# Minibinder design against an ArsR family regulator

The target was a DNA-binding transcriptional regulator of the ArsR family from *Nonomuraea*.

Target sequence: MNTPANRPSTWTFLTHHARVLIAVARDPKARVRDLADRIGITQRGVQKILADLYQAGYLTPERVGRRNHYSLNLEGHFRYRTEAGLPVRLLIDIFVDRDTRSYRG

Starting binder: DDDEEELVALANRRARRFHRRFPEYELEDLEEQHFILAFAVANEVREEGGSSRRARRRAIRRARRDFDRFERRFERLEREQ

Structure prediction before any mutation:
Amino acid sequence: MNTPANRPSTWTFLTHHARVLIAVARDPKARVRDLADRIGITQRGVQKILADLYQAGYLTPERVGRRNHYSLNLEGHFRYRTEAGLPVRLLIDIFVDRDTRSYRG
Amino acid sequence: DDDEEELVALANRRARRFHRRFPEYELEDLEEQHFILAFAVANEVREEGGSSRRARRRAIRRARRDFDRFERRFERLEREQ
């Protein structure tokens, strides 16, 4: 029937941490189940990634009205030594549609 | 992973308790926020090493502290209206 053949073979350019950060930047109200479905990992996996991002200071849960909302710290730097001088905003700028933000202006 | 299960159970209990006080929030939203804090504590304790009884007590203490801080922040926002 359907197969898992559409998975990448051995590697991809982004970690799941990057994918979660990008997805939250697009939709700060996204629920764990929505993130898990979009990325194709378990809900427990998403929860652990969110905790890693929170612990490292890249996101903070907060309230907006009656819903949860993630506040992002995009001025935090990449963690590995080869890119540590750069803010993670650069990652978000590559993948998050600037035209959406421009239309608001 | 017994430490994770205990922290998740604590997070569930705290989320349900907070929801009874503030039913206008959705329980799922409260659970997600408490789970993030619980897993962050689990990560911290794991990174420090030690799978002893002392490490477990430390994890529970930190989780309660973080849940209290999180919940008080929301309580203040409600009162400021």

Nothing here was measured: all structures and outcomes were computed predictions.

## The binder's second helix

The first design combined Tyr25→Phe, Gln33→Arg and Asn43→Thr. In the starting binder, which served as the baseline, loop residue Tyr25 hydrogen-bonded to target Arg63, while Gln33 and Asn43 on helix 2 bonded to target Asn68 and Asp52, respectively. The swaps were predicted to weaken binding, and no reliable complex emerged. Lost hydrogen bonds may have contributed, but no single swap could be blamed.

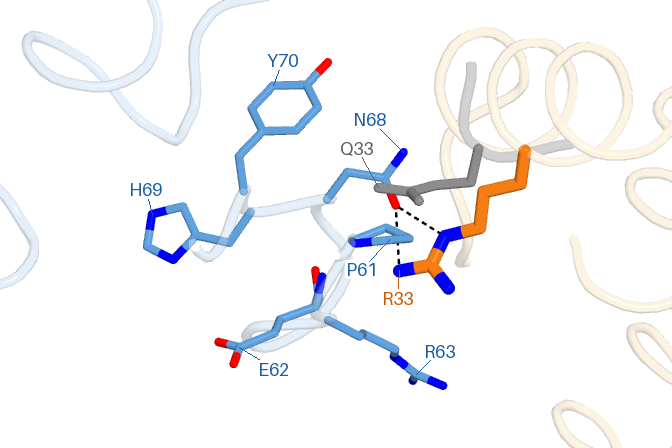
Gln33→Arg near target Pro61, Arg63 and Asn68, with the old side chain gray, the new one orange and target residues blue. In every panel, a dashed line is a polar contact in that particular model; only those that persist from model to model count as bonds in the text.

Phe39→Gln and Asn43→Arg replaced a ring lying against target Arg44, Gln47 and Lys48, and the amide bonded to target Asp52. This design underperformed in silico, and its placement was uncertain. Glutamine may have covered the hydrocarbon stems of those target side chains less well than phenylalanine.

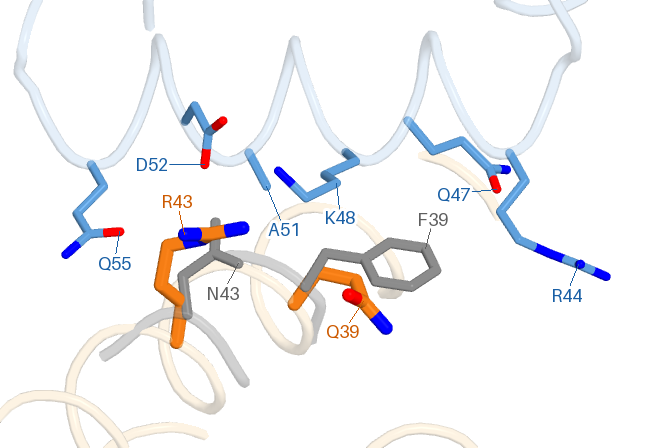
Phe39→Gln and Asn43→Arg beside target Arg44, Gln47, Lys48 and Asp52.

Next came Leu30→Thr with Glu32→Trp. Leu30 had no lasting target contact, whereas Glu32 touched target Arg31 and Val32 and hydrogen-bonded to the latter's backbone. Predicted binding weakened sharply, with no dependable binding geometry. Tryptophan could have crowded a polar site, and threonine could have destabilized the helix.

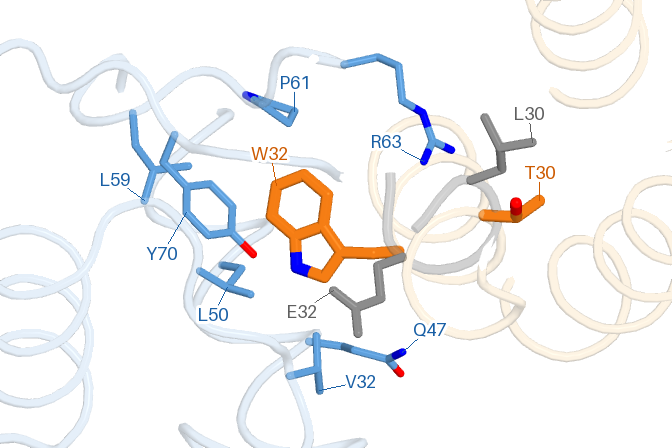
Glu32→Trp and Leu30→Thr with target Val32, Gln47, Pro61 and Tyr70.

Phe39→Leu, Val41→Ile and Asn43→Thr changed the ring beside target Lys48, a valine without a steady target partner, and the partner of target Asp52. The combination underperformed in silico. Leu39 kept target Gln47 and Lys48 but exchanged Arg44 for Ala51. Thr43 touched target Gln55 instead of bonding to Asp52, and Ile41 stayed out of contact. The missing bond and smaller hydrophobic surface were both plausible costs.

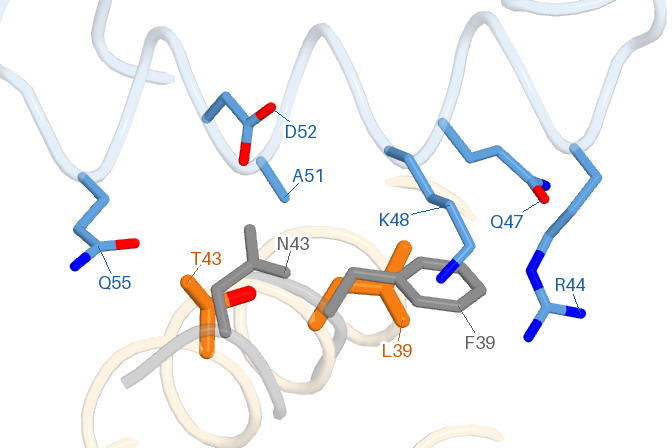
Phe39→Leu and Asn43→Thr near target Lys48, Ala51, Asp52 and Gln55.

Another design paired Asn43→Arg, opposite target Asp52, with Arg73→Leu, at a helix 3 residue that only grazed target Pro61. It was predicted to weaken binding and could not be placed reliably. Arginine might seem a natural partner for aspartate, but it may have been too long here.

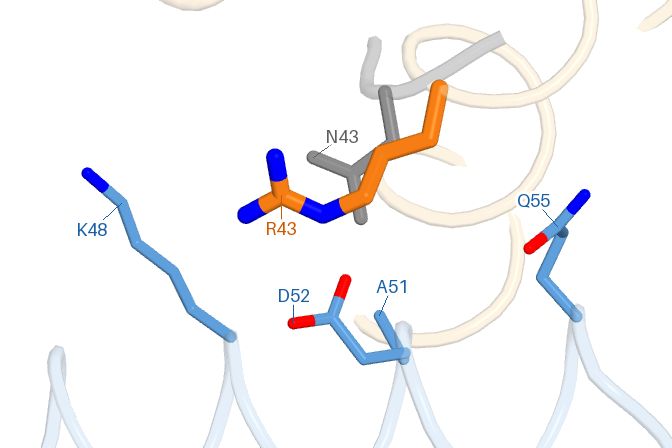
Asn43→Arg beside target Lys48, Asp52 and Gln55.

Glu32→Asp shortened the acid bonded to the backbone of target Val32, while Phe67→Ala trimmed a helix 3 residue with no steady target contact. The pair outperformed the baseline in silico, and both swaps were carried forward. Asp32 still touched target Val32 and now hydrogen-bonded to Gln47. Binder Phe35 gained contact with target Arg44, and binder Ile36 with target Ala51, although binder Phe39 lost some packing. The shorter acid may have let the helix settle differently, but its effect was not separated from that of Ala67.

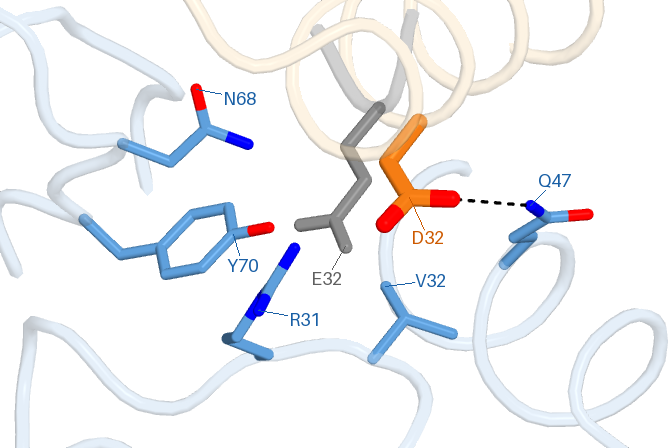
Glu32→Asp among target Arg31, Val32 and Gln47.

## The hydrophobic patch and its surroundings

Ile36→His altered a helix 2 residue nestled against target Leu50, Ala51 and Tyr70. This swap alone was predicted to weaken binding greatly, leaving no credible complex. The largely nonpolar patch probably accommodated a branched hydrocarbon better than a flat, polar ring.

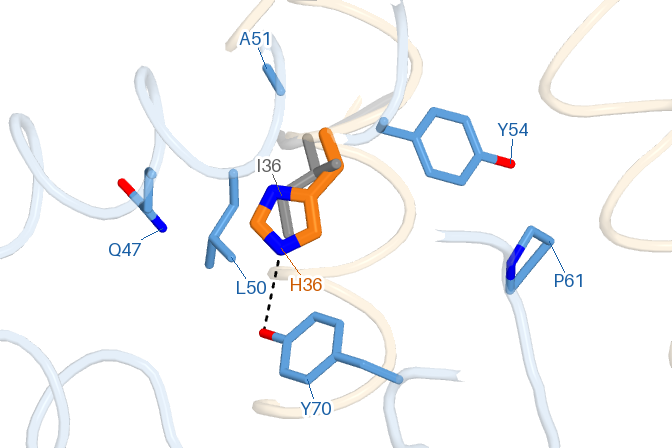
Ile36→His facing target Leu50, Ala51, Tyr54 and Tyr70.

Leu30→Lys put a charge at a helix 2 position that made no consistent target contact. The design underperformed badly in silico, and its position on the target was unresolved. Lost contacts could not explain this. Leucine may have supported the binder's own fold, or lysine may have been repelled by target Arg63.

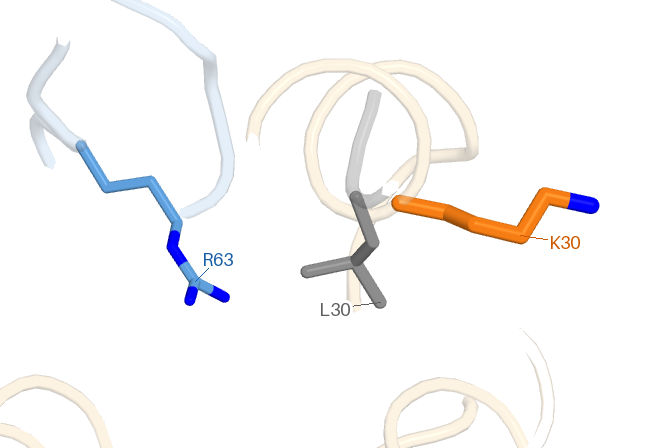
Leu30→Lys near target Arg63, with the variant superimposed on the baseline's pose.

Leu30→Gln changed the same leucine, together with Phe39→Leu at the ring now resting only on target Lys48. Binding was predicted to be much weaker, again without a trustworthy arrangement. Since neutral and charged replacements for Leu30 had all fared poorly, loss of its hydrophobic bulk seemed a likelier common cause than repulsion.

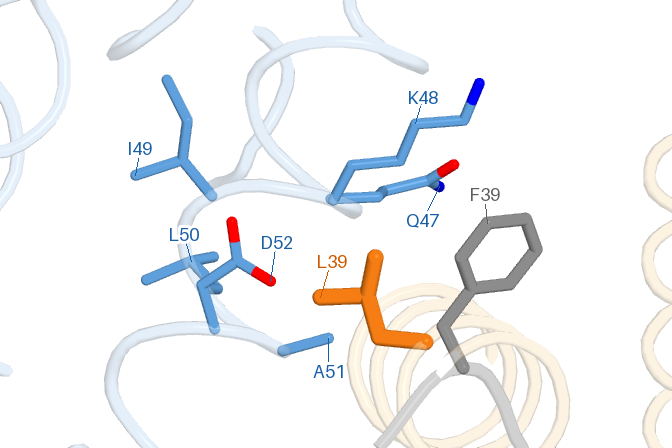
Phe39→Leu near target Gln47, Lys48 and Ala51, with the variant overlaid on the baseline's pose.

Gln33→Lys and Leu37→Trp replaced the hydrogen-bond partner of target Asn68 and a leucine touching target Tyr54. In silico, the design underperformed. Lys33 lay against target Pro61 and Asn68 without that bond, Trp37 made no lasting contact, and binder Asp32 lost its bond to target Gln47. These losses probably outweighed a new salt bridge from binder Glu5 to target Arg44.

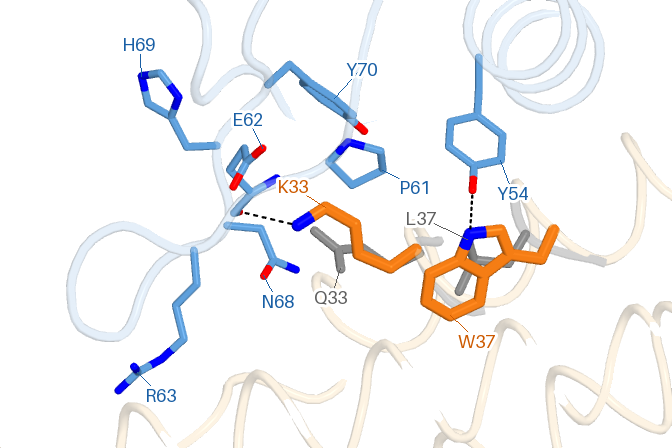
Gln33→Lys and Leu37→Trp with target Tyr54, Pro61 and Asn68.

Glu28→Leu, Phe39→Leu and Glu44→Gln came together. Glu28 had formed salt bridges with target Arg31 and Arg33, Phe39 had rested on target Lys48, and Glu44 had brushed target Gln55. The set was predicted to weaken binding. Leu28 merely grazed target Arg33, Leu39 touched target Lys48 and Ala51, and Gln44 remained marginal. Removing the acid beside the arginines was a likely cost, though it was not tested alone.

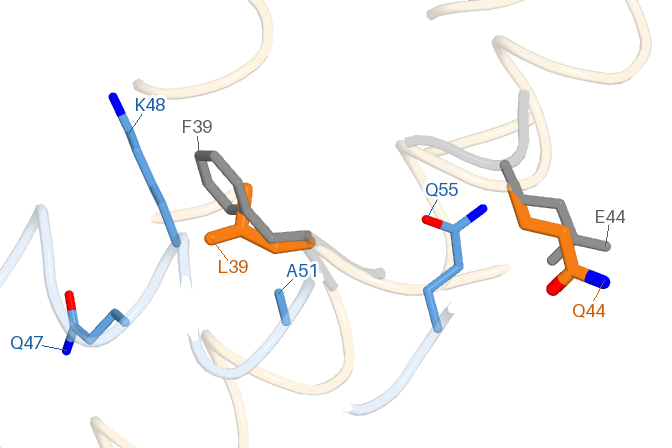
Phe39→Leu and Glu44→Gln beside target Lys48, Ala51 and Gln55.

Phe35→Trp enlarged a ring lying against target Arg44 and Gln47, and Glu44→Lys reversed the charge near target Gln55. Predicted binding was essentially unchanged, and the baseline stayed. Trp35 retained only target Gln47, while Lys44 still made little contact. Binder Asp32 switched its hydrogen bond to the backbone of target Val32, and small gains and losses may have cancelled.

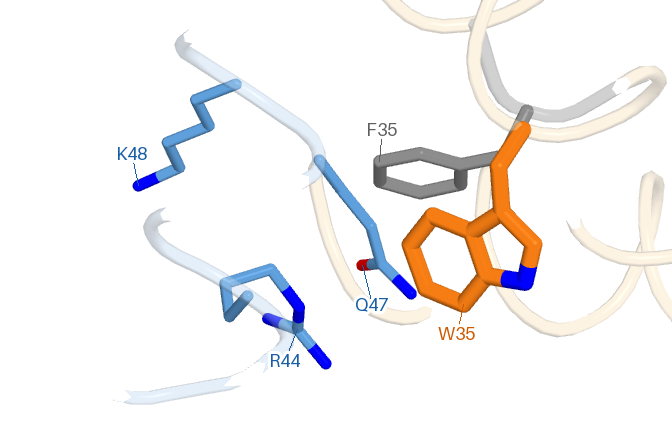
Phe35→Trp against target Arg44, Gln47 and Lys48.

## The third helix and the polar flanks

Phe74→Leu reduced a side chain on binder helix 3 that leaned on target Arg63. The design outperformed the baseline by a wide margin in silico and replaced it. Leu74 kept that contact, while binder Phe70 lost its own contact with target Arg63, and binder Asp29 lost its salt bridge to target Arg31. The contacts did not explain the gain; leucine perhaps fitted more easily between binder and target.

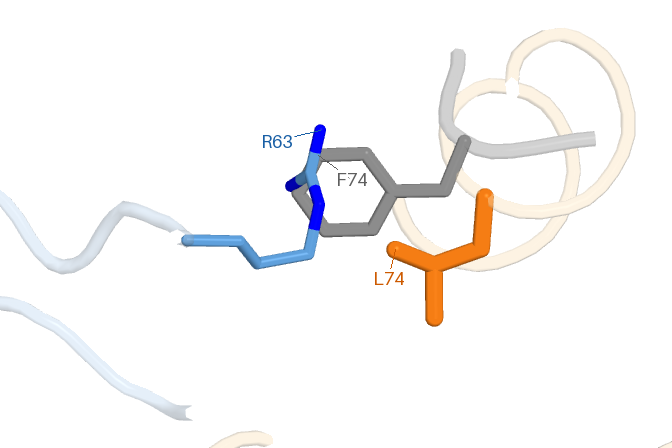
Phe74→Leu next to target Arg63.

Asp29→Lys, Asp32→Asn and Leu37→Phe followed on helix 2. Asp29 had made a salt bridge to target Arg67 and a backbone hydrogen bond with Asn68. Asp32 had bonded to target Gln47, and Leu37 had touched target Tyr54. The design was predicted to weaken binding severely. Asn32 preserved its contacts and Phe37 added target Pro61, but Lys29 lost its former partners and sat near the like charge of target Arg31. The binder's preceding loop also lost its packing against target Arg66. Charge reversal in this arginine-rich region was the likeliest cause.

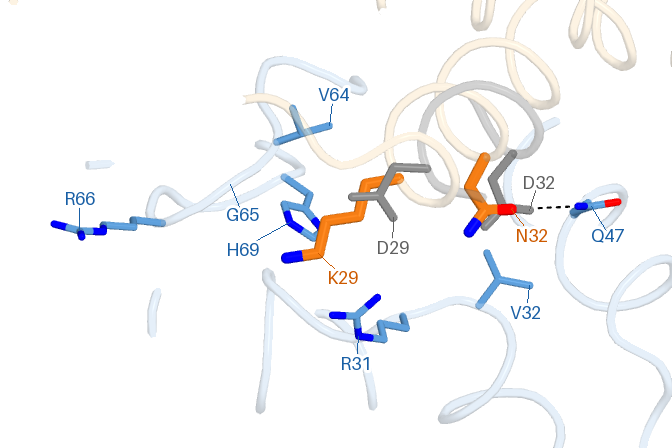
Asp29→Lys and Asp32→Asn among target Arg31, Val32, Gln47 and Val64.

Asp32→Phe and Glu47→His removed acids that hydrogen-bonded to target Gln47 and Gln55, respectively. This pair underperformed heavily in silico. Phe32 reached target Leu50, Pro61 and Tyr70, while His47 found no steady partner. Binder Ile36 lost target Leu50, and binder Leu37 lost target Tyr54, suggesting that the new ring displaced existing packing.

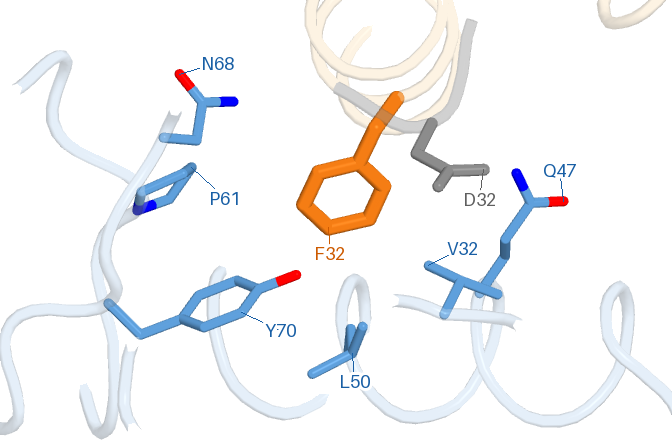
Asp32→Phe with target Val32, Leu50, Pro61 and Tyr70.

Asn43→Ser, Glu44→Ala and Gly50→Ala changed the far end of helix 2 and the following loop. By then Asn43 only skimmed target Asp52 and Gln55, Glu44 grazed target Gln55, and Gly50 had no stable contact. The swaps were predicted to strengthen binding and were all kept. Ser43 hydrogen-bonded to target Asp52, both Ser43 and Ala44 met target Gln55, and Ala50 stayed clear. Salt bridges formed from binder Arg46 to target Asp52 and from binder Glu47 to target Arg79, the latter replacing a bond to target Gln55. Smaller side chains may have allowed a closer approach, though no swap could be credited individually.

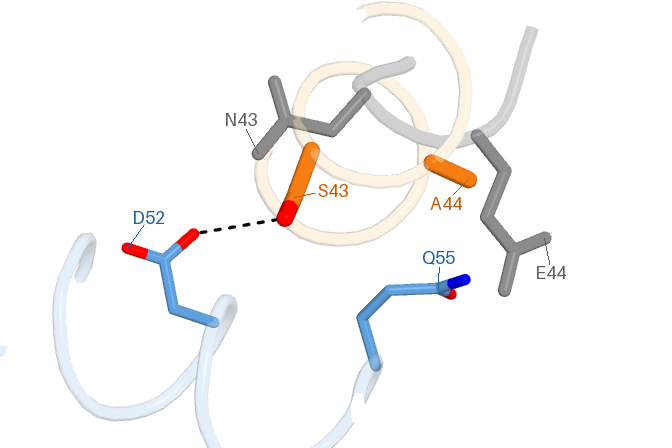
Asn43→Ser and Glu44→Ala opposite target Asp52 and Gln55.

## The whole interface

The best design carried Glu32→Asp, Asn43→Ser, Glu44→Ala, Gly50→Ala, Phe67→Ala and Phe74→Leu. It far outperformed the starting binder in silico, with a confidently predicted interface.

Final binder: DDDEEELVALANRRARRFHRRFPEYELEDLEDQHFILAFAVASAVREEGASSRRARRRAIRRARRDADRFERRLERLEREQ

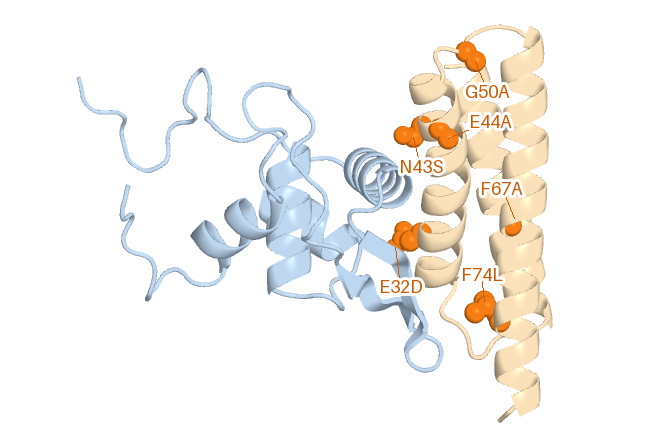
The final complex, with the target pale blue, the binder pale orange and side chains that differ from the start as orange spheres.

The predictions favored a hydrophobic face on binder helix 2: Ile36 against target Leu50, Leu37 and Ala40 against target Tyr54, and Phe35 and Phe39 along target Arg44 and Gln47. On one flank, they favored acids at binder positions 26, 28 and 29 facing the target's arginines, with a short acid at 32 bonding to target Gln47. On the other, they favored small residues at binder positions 43 and 44, with Arg46 and Glu47 meeting opposite charges. Leucine was preferred to phenylalanine at binder position 74, beside target Arg63.

The clearest things to avoid in the binder were histidine at 36 and polar replacements for Leu30, despite its lack of steady target contact. On the less certain evidence of combined swaps, the predictions also disfavored positive charge at 29 or 33, aromatic rings at 32 or 37, arginine or threonine at 43, and the loss of Glu28 or Phe39.